The target was an ASCH domain-containing protein: MTNPSVSRLWMRFRAANPHAPEDVPLSFHFCDTKDAADICADLVVAGRKQATASSLKELELAGLEVAQPGELFIVTDFGGKAMAVIETTRVDIRRFGEIDEDFARAEGEGDLTLEWWRDAHRAYYQRVLSGSGVAVDDDLMIACEYFRTVMTSDDGAFPLQ

The starting design was a 63-residue minibinder: MSDARKAVIARKARAVEATLYRLERLRRELGDDPDNEELREDAEEAIENYREQYRELMAELAA

Predicted starting complex, target first:
Amino acid sequence: MTNPSVSRLWMRFRAANPHAPEDVPLSFHFCDTKDAADICADLVVAGRKQATASSLKELELAGLEVAQPGELFIVTDFGGKAMAVIETTRVDIRRFGEIDEDFARAEGEGDLTLEWWRDAHRAYYQRVLSGSGVAVDDDLMIACEYFRTVMTSDDGAFPLQ
Amino acid sequence: MSDARKAVIARKARAVEATLYRLERLRRELGDDPDNEELREDAEEAIENYREQYRELMAELAA
Repeated sequence: MTNPSVSRLWMRFRAANPHAPEDVPLSFHFCDTKDAADICADLVVAGRKQATASSLKELELAGLEVAQPGELFIVTDFGGKAMAVIETTRVDIRRFGEIDEDFARAEGEGDLTLEWWRDAHRAYYQRVLSGSGVAVDDDLMIACEYFRTVMTSDDGAFPLQ
Repeated sequence: MSDARKAVIARKARAVEATLYRLERLRRELGDDPDNEELREDAEEAIENYREQYRELMAELAA
């Protein structure tokens, strides 16, 4: 069952954005551990995390699709508490080895370097794809999804542009 | 099928179609370079799987 804070945030967003879809969007937390998910949610709230990098394989295993520009989502902390509404702004599919420093900076994690980003994400993909039969190497196909924070639980909505 | 369900399927179909466009672009960029043979084959497999998914979603909309 979805945490009630998700519906409350969406109702608040719709009150400020009357043409927004009626149905509550997909809600999710980033990452696979509590500490990482909560840090990422805080970075989204601050407007510092503006991208995410899911492998196509993990989306397939979860029955999820790559986001589309204009799509809205609710980011939660690890426990499912709503933290922000985000809007997807750009999507690319790239091989892992070709993801560059500009994307690592947009992800807003760690020390913002490509080296840190690659180490963290290789470890993440190894955990979440464990047992899937998919090798985690530079050829892993990644959905590079950019987004902006359009509302947080602690403040008012930003108008859709 | 309900209008709400049709809307869900249509949104998924649009997402799959956009992903296909991006994968086909990746496949074209890889060309026939032998150094990229494994990645090319992986991309082609992904494209085929997404095309299958798209066909299934479109068939559901037509039913």

The site combined the target's hydrophobic Leu56, Val66, Val91, Ile93 and Met141 with polar residues including Glu60, Glu65, Gln68, Glu71, Arg95 and Asp139. On the binder's first helix, Lys12 and Ala15 met target Glu65, while Arg22, Leu23 and Leu26 lay against the hydrophobic residues. On its second helix, Leu39 rested against target Arg95 and Asp139. All structures and binding changes were computed, with nothing measured in the lab.

Each variant carried binder mutations made on the parent, the best design at that point. With A15D and L23A introduced, the prediction was looser binding. Ala15 had nestled against target Glu65 and Gln68, and Leu23 against Leu56 and Ile93. The variant could not be placed reliably, but either an acid beside Glu65 or the loss of hydrophobic bulk could have been responsible.

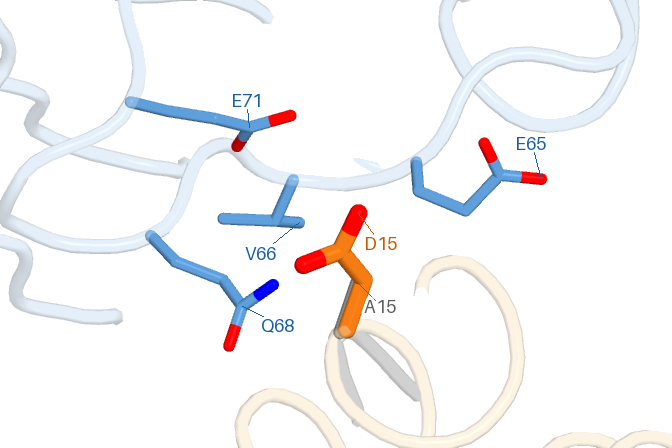
A15D is laid onto the parent's pose, with the old side chain gray, the new one orange and target Glu65, Val66, Gln68 and Glu71 blue. Here and below, any dashes link polar atoms that lie close in one sampled model; a bond that most other predictions lack is treated as absent in the text.

Once the binder acquired A46L, N49K and Q53R, the complex was predicted to be more stable. These second-helix positions had made little or no contact. Now Leu46 reached target Met141, while Lys49 and Arg53 formed salt bridges with Glu60 and Glu65. Together, the gains apparently outweighed Lys49's proximity to the target's positive Lys57 and the loss of Leu23's packing. This variant became the parent.

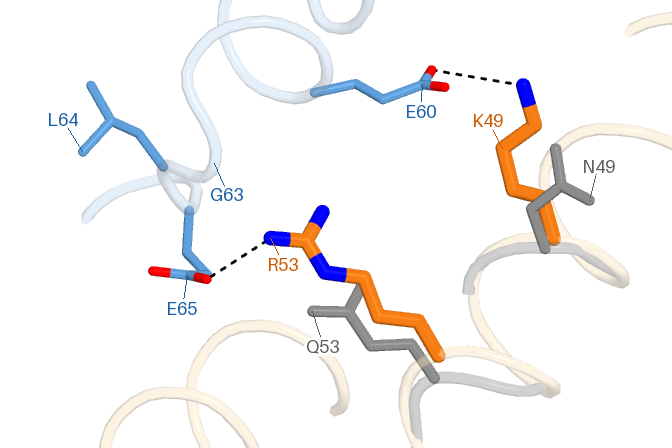
Q53R and N49K are shown with target Glu60, Gly63, Leu64 and Glu65.

When L26V and E52R were modeled, the complex was stabilized, and both were kept. Leu26 had touched target Met141, whereas the shorter Val26 also met Ile93, and Leu23 regained Leu56. Position 52 made no lasting contact in either form. A better hydrophobic fit was plausible, though the charge reversal could also have helped near an acidic site.

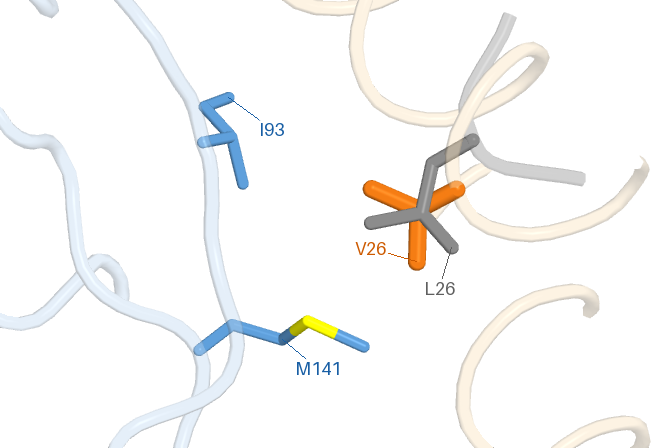
L26V is shown with target Ile93 and Met141.

Introducing A15Y, L23W and Y50F gave much looser predicted binding. In the parent, Ala15 lay against target Glu65 and Gln68, Leu23 met Leu56, and Tyr50 grazed it. No dependable pose emerged, perhaps because large rings at 15 and 23 crowded the interface.

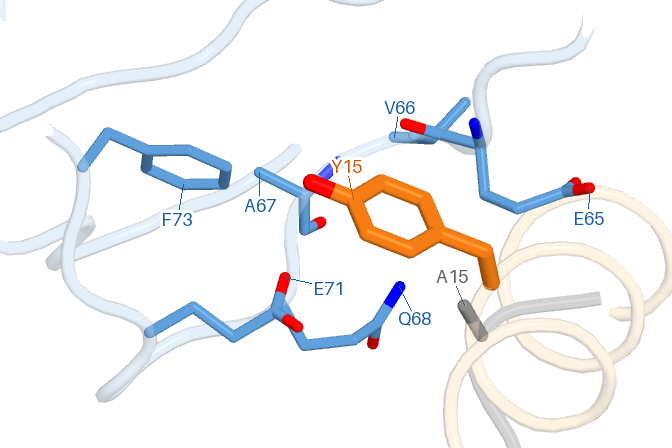
A15Y is overlaid on the parent's pose near target Glu65, Gln68, Glu71 and Phe73.

With R11E and R22L in the first helix, the complex was expected to be less stable. Arg11's salt bridge to target Glu71 gave way to a presumably repulsive pair of acids. Leu22 kept contact with target Val91 and Ile93 and added Asp92, but lost arginine's hydrogen bond to the Val91 backbone.

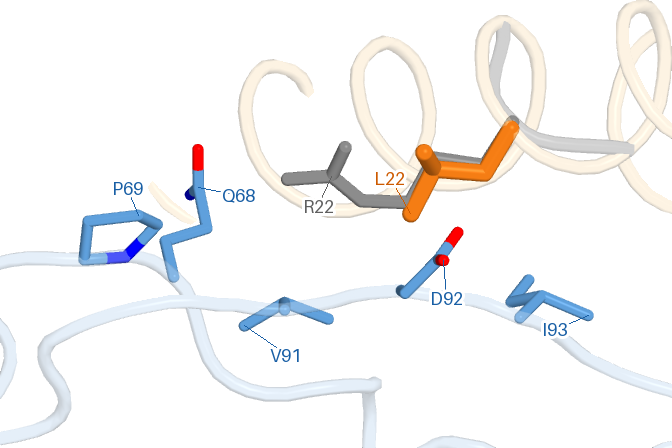
R22L is shown with target Val91, Asp92 and Ile93.

Modeling A15T, V16S and L39I destabilized the complex. Thr15 kept target Glu65, added Val66 and hydrogen-bonded to Gln68. Ser16 still only brushed Glu65, and Ile39 retained leucine's partners. These contacts did not explain the decline.

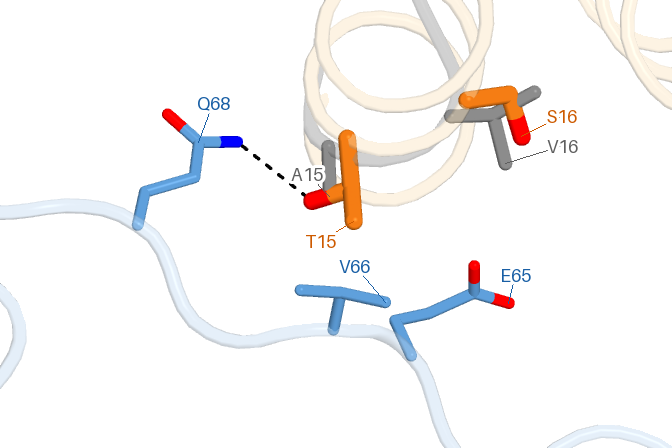
A15T and V16S are shown with target Glu65, Val66 and Gln68.

With L39Y and R53Y introduced into the second helix, the prediction was far looser binding. Tyr39 added target Met141 to leucine's contacts, and Tyr53 hydrogen-bonded to Glu65, which Arg53 only skimmed in this parent. Despite new salt bridges elsewhere, Val26 lost Met141 and Leu23 lost Leu56, suggesting that the rings disturbed the first helix's seating.

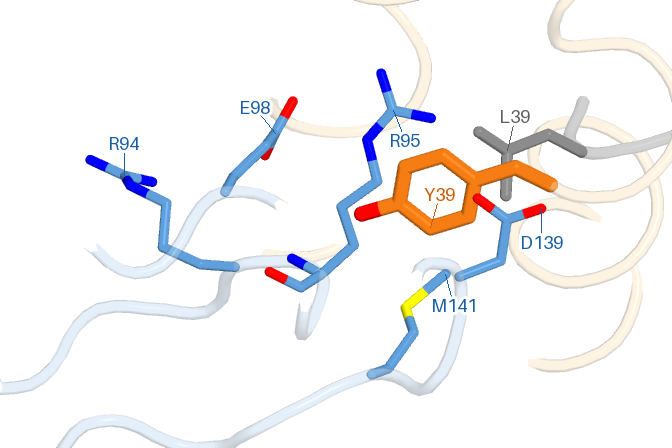
L39Y is shown with target Arg95, Asp139 and Met141.

Once the binder acquired L23F, L30D and Y50I, the computed complex was much less stable. Leu23 had rested on target Leu56, Tyr50 had scarcely reached it, and Leu30 had no consistent partner. Without a trustworthy pose, crowding by Phe23 remained only one possible cause.

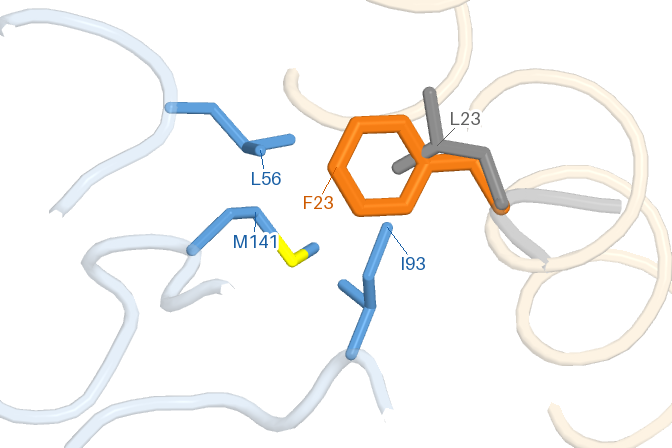
L23F is overlaid on the parent's pose near target Leu56, Ile93 and Met141.

When K12Y and L23D were modeled, the complex was strongly destabilized and its geometry became uncertain. Lys12 had lain along target Glu65, and Leu23 against Leu56. Removing a positive charge beside an acid and placing a carboxylate on a hydrophobic surface were both likely costs.

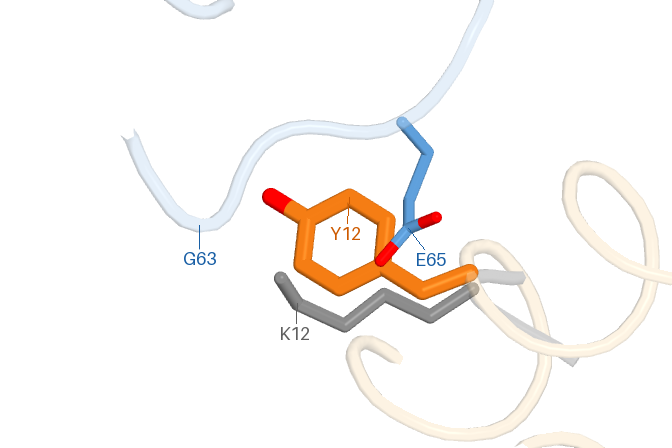
K12Y is overlaid on the parent's pose near target Gly63 and Glu65.

Introducing R11K and L23V loosened predicted binding. Lys11 preserved the salt bridge to target Glu71, but Val23 hardly reached Leu56, where leucine had packed. That pointed to insufficient reach at 23, although the two mutations were not separated.

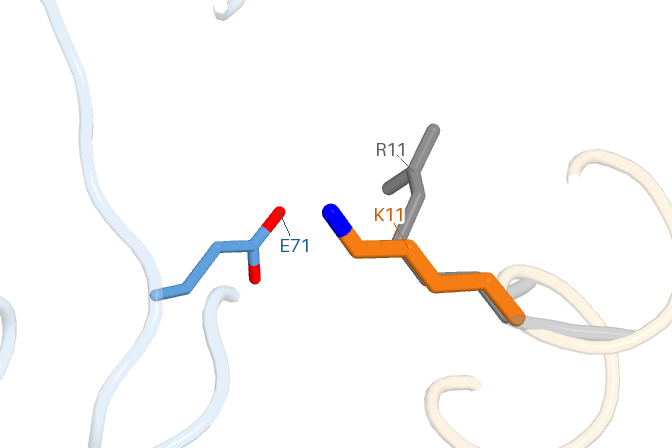
R11K is shown with target Glu71.

With A15L and L39Y in the binder, the complex was predicted to be less stable. Leu15 added target Glu71 to alanine's contacts. Tyr39 hydrogen-bonded to the Arg95 backbone and exchanged Asp139 for Met141. As in the earlier Tyr39 variant, Val26 lost Met141, hinting at competition for that side chain. Binder Glu38 also came close to the target's negative Asp139.

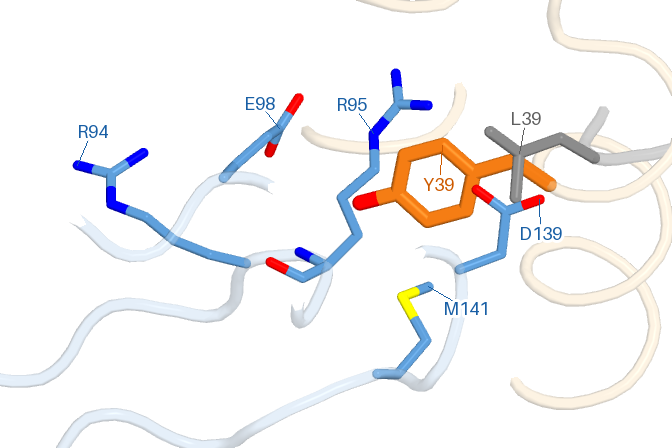
L39Y is shown with target Arg94, Arg95, Glu98, Asp139 and Met141.

Modeling N36D and A43L stabilized the complex, making this variant the parent. Ala43 had only grazed target Met141, whereas Leu43 settled against it, joining Val26 and Leu46. Loop position 36 had no steady partner before or after. Fuller coverage of the methionine seemed the likelier cause, though neither mutation was tried alone.

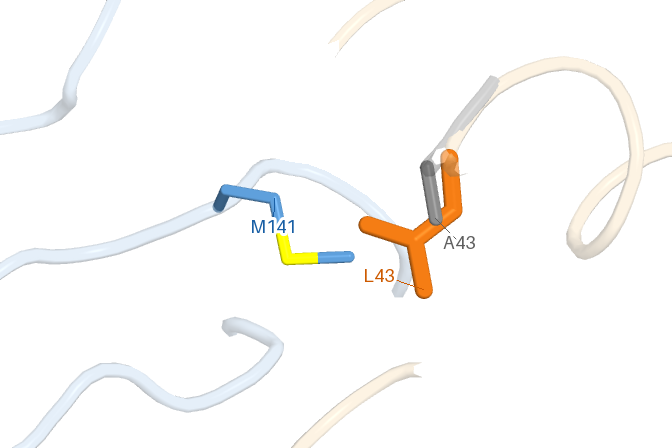
A43L is shown with target Met141.

With K12R and V26H introduced, the prediction was much looser binding. Arg12 traded lysine's hydrogen bond to the target's Gly63 backbone for a salt bridge with Glu65. His26 kept valine's partners and hydrogen-bonded to the Ile93 backbone. However, Leu43 lost Met141, and Leu23 lost the Ile93 contact it made in this parent. The new polar bonds apparently could not repay the disturbed packing.

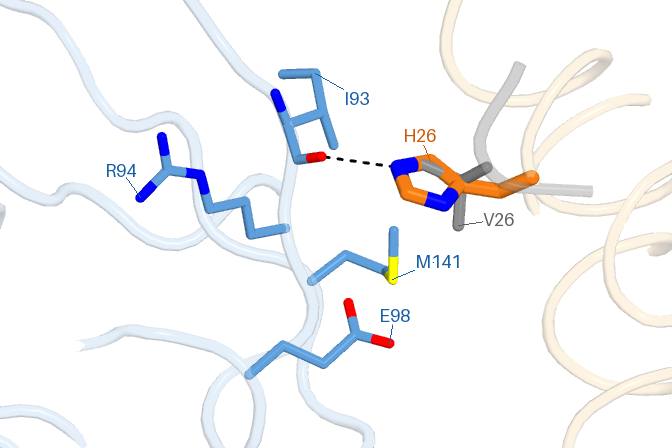
V26H is shown with target Ile93, Arg94, Glu98 and Met141.

Once the binder acquired A15L and L39D, the complex was expected to be far less stable, and no reliable pose was found. Leucine may have crowded Ala15's place by target Glu65 and Gln68, while aspartate put an acid where Leu39 had touched both Arg95 and the negative Asp139.

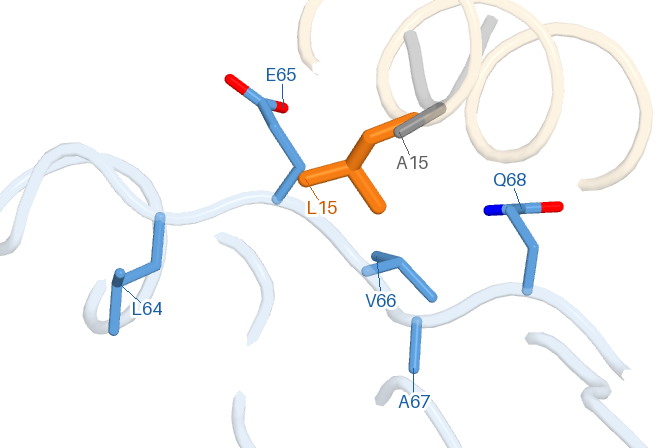
A15L is overlaid on the parent's pose near target Glu65, Val66 and Gln68.

When T19I and L39I were modeled, the complex was greatly destabilized, leaving no convincing pose. Thr19, on the first helix, had fitted among target Leu56, Val66 and Ile93. Ile39 had preserved leucine's Arg95 and Asp139 contacts in an earlier variant, so suspicion fell on the extra bulk at 19, without proof.

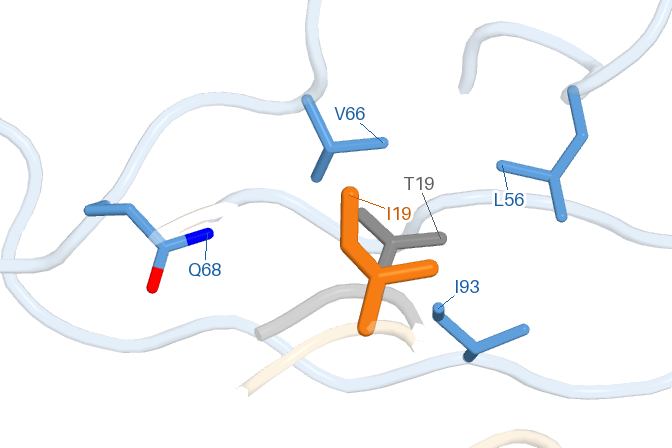
T19I is overlaid on the parent's pose near target Leu56, Val66, Gln68 and Ile93.

Introducing R11H and R22A gave looser predicted binding. His11 replaced the salt bridge to target Glu71 with a hydrogen bond and packing. Ala22 kept Ile93 but lost both its packing and its hydrogen bond with Val91. Binder Lys12 and Leu23 also shed contacts, consistent with a less secure first helix.

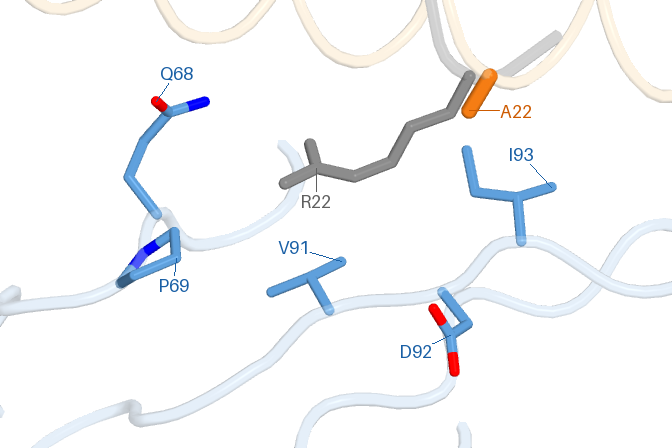
R22A is shown with target Val91, Asp92 and Ile93.

With A18Q and R22Y in the binder, the computed complex was about as stable as before, and the parent was retained. Tyr22 preserved the hydrogen bond to the target's Val91 backbone and added contact with Asp92. Where Ala18 had brushed Gln68, Gln18 lay against Gln68 and Val91 and bonded to the Ala67 backbone. Losses may have offset these gains, as Leu23 and Val26 left Ile93 and Lys12 released Gly63.

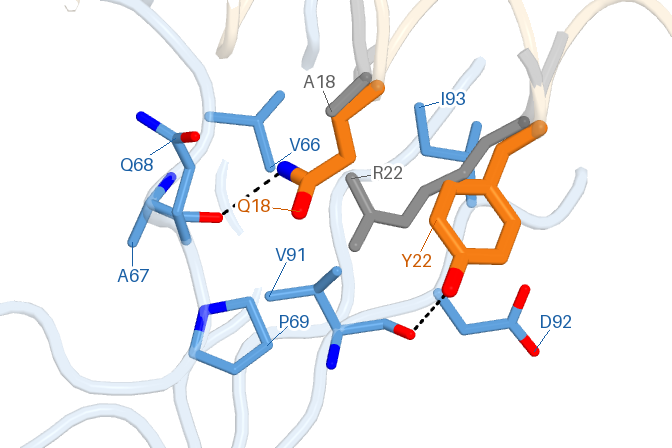
R22Y and A18Q are shown with target Ala67, Gln68, Val91, Asp92 and Ile93.

Modeling L39N, Y50M and R53H sharply destabilized the complex. Asn39 hydrogen-bonded to target Asp139 but gave up Arg95, and Met50 lost tyrosine's faint touch on Leu56. His53 made a hydrogen bond where this parent's Arg53 had a salt bridge to Glu65. Val26 also lost Ile93, so poorer packing and charge pairing may both have contributed.

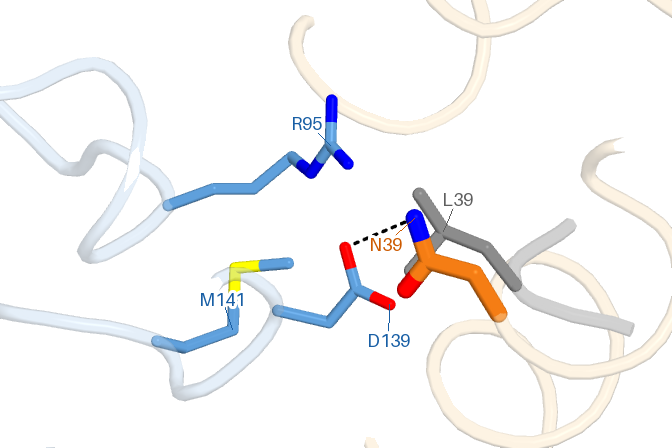
L39N is shown with target Arg95, Asp139 and Met141.

The best design carried L26V, N36D, A43L, A46L, N49K, E52R and Q53R. Its interface was confidently modeled, and it was predicted to bind far better than the start.

Its sequence was: MSDARKAVIARKARAVEATLYRLERVRRELGDDPDDEELREDLEELIEKYRRRYRELMAELAA

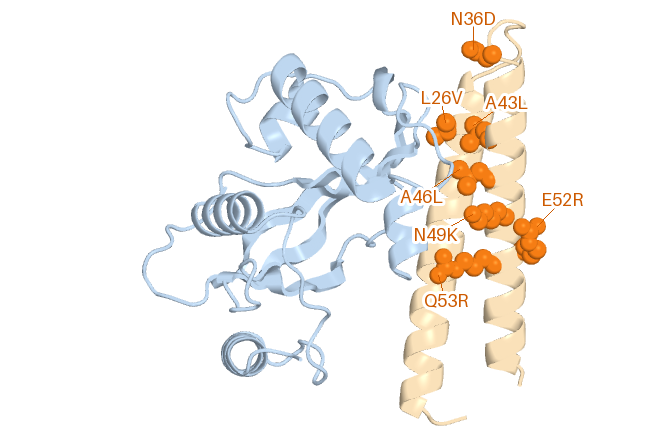
The whole final complex is shown with the target pale blue, the binder pale orange and side chains that differ from the start as orange spheres.

Because mutations always came in groups, preferences at single positions remained inferences. The predictions favored a closely fitted, largely hydrophobic center: binder Thr19 and Leu23 against target Leu56 and Ile93, Val26 spanning Ile93 and Met141, and Leu43 and Leu46 around Met141. Leucine also suited position 39, against Arg95 and Asp139, and small alanine suited position 15, beside Glu65 and Gln68.

Around that center, they favored long, positive side chains facing the target's acids: Arg11 at Glu71, Lys12 and Arg53 at Glu65, and Lys49 at Glu60. Position 22 did best with a side chain that both packed and hydrogen-bonded to the Val91 backbone, as arginine and tyrosine did.

The predictions argued against enlarging Ala15 or Thr19, replacing Leu23 or Leu39, and placing acids opposite the target's acids. Added hydrogen bonds brought no predicted improvement when hydrophobic contacts with Leu56, Ile93 or Met141 were lost along the way.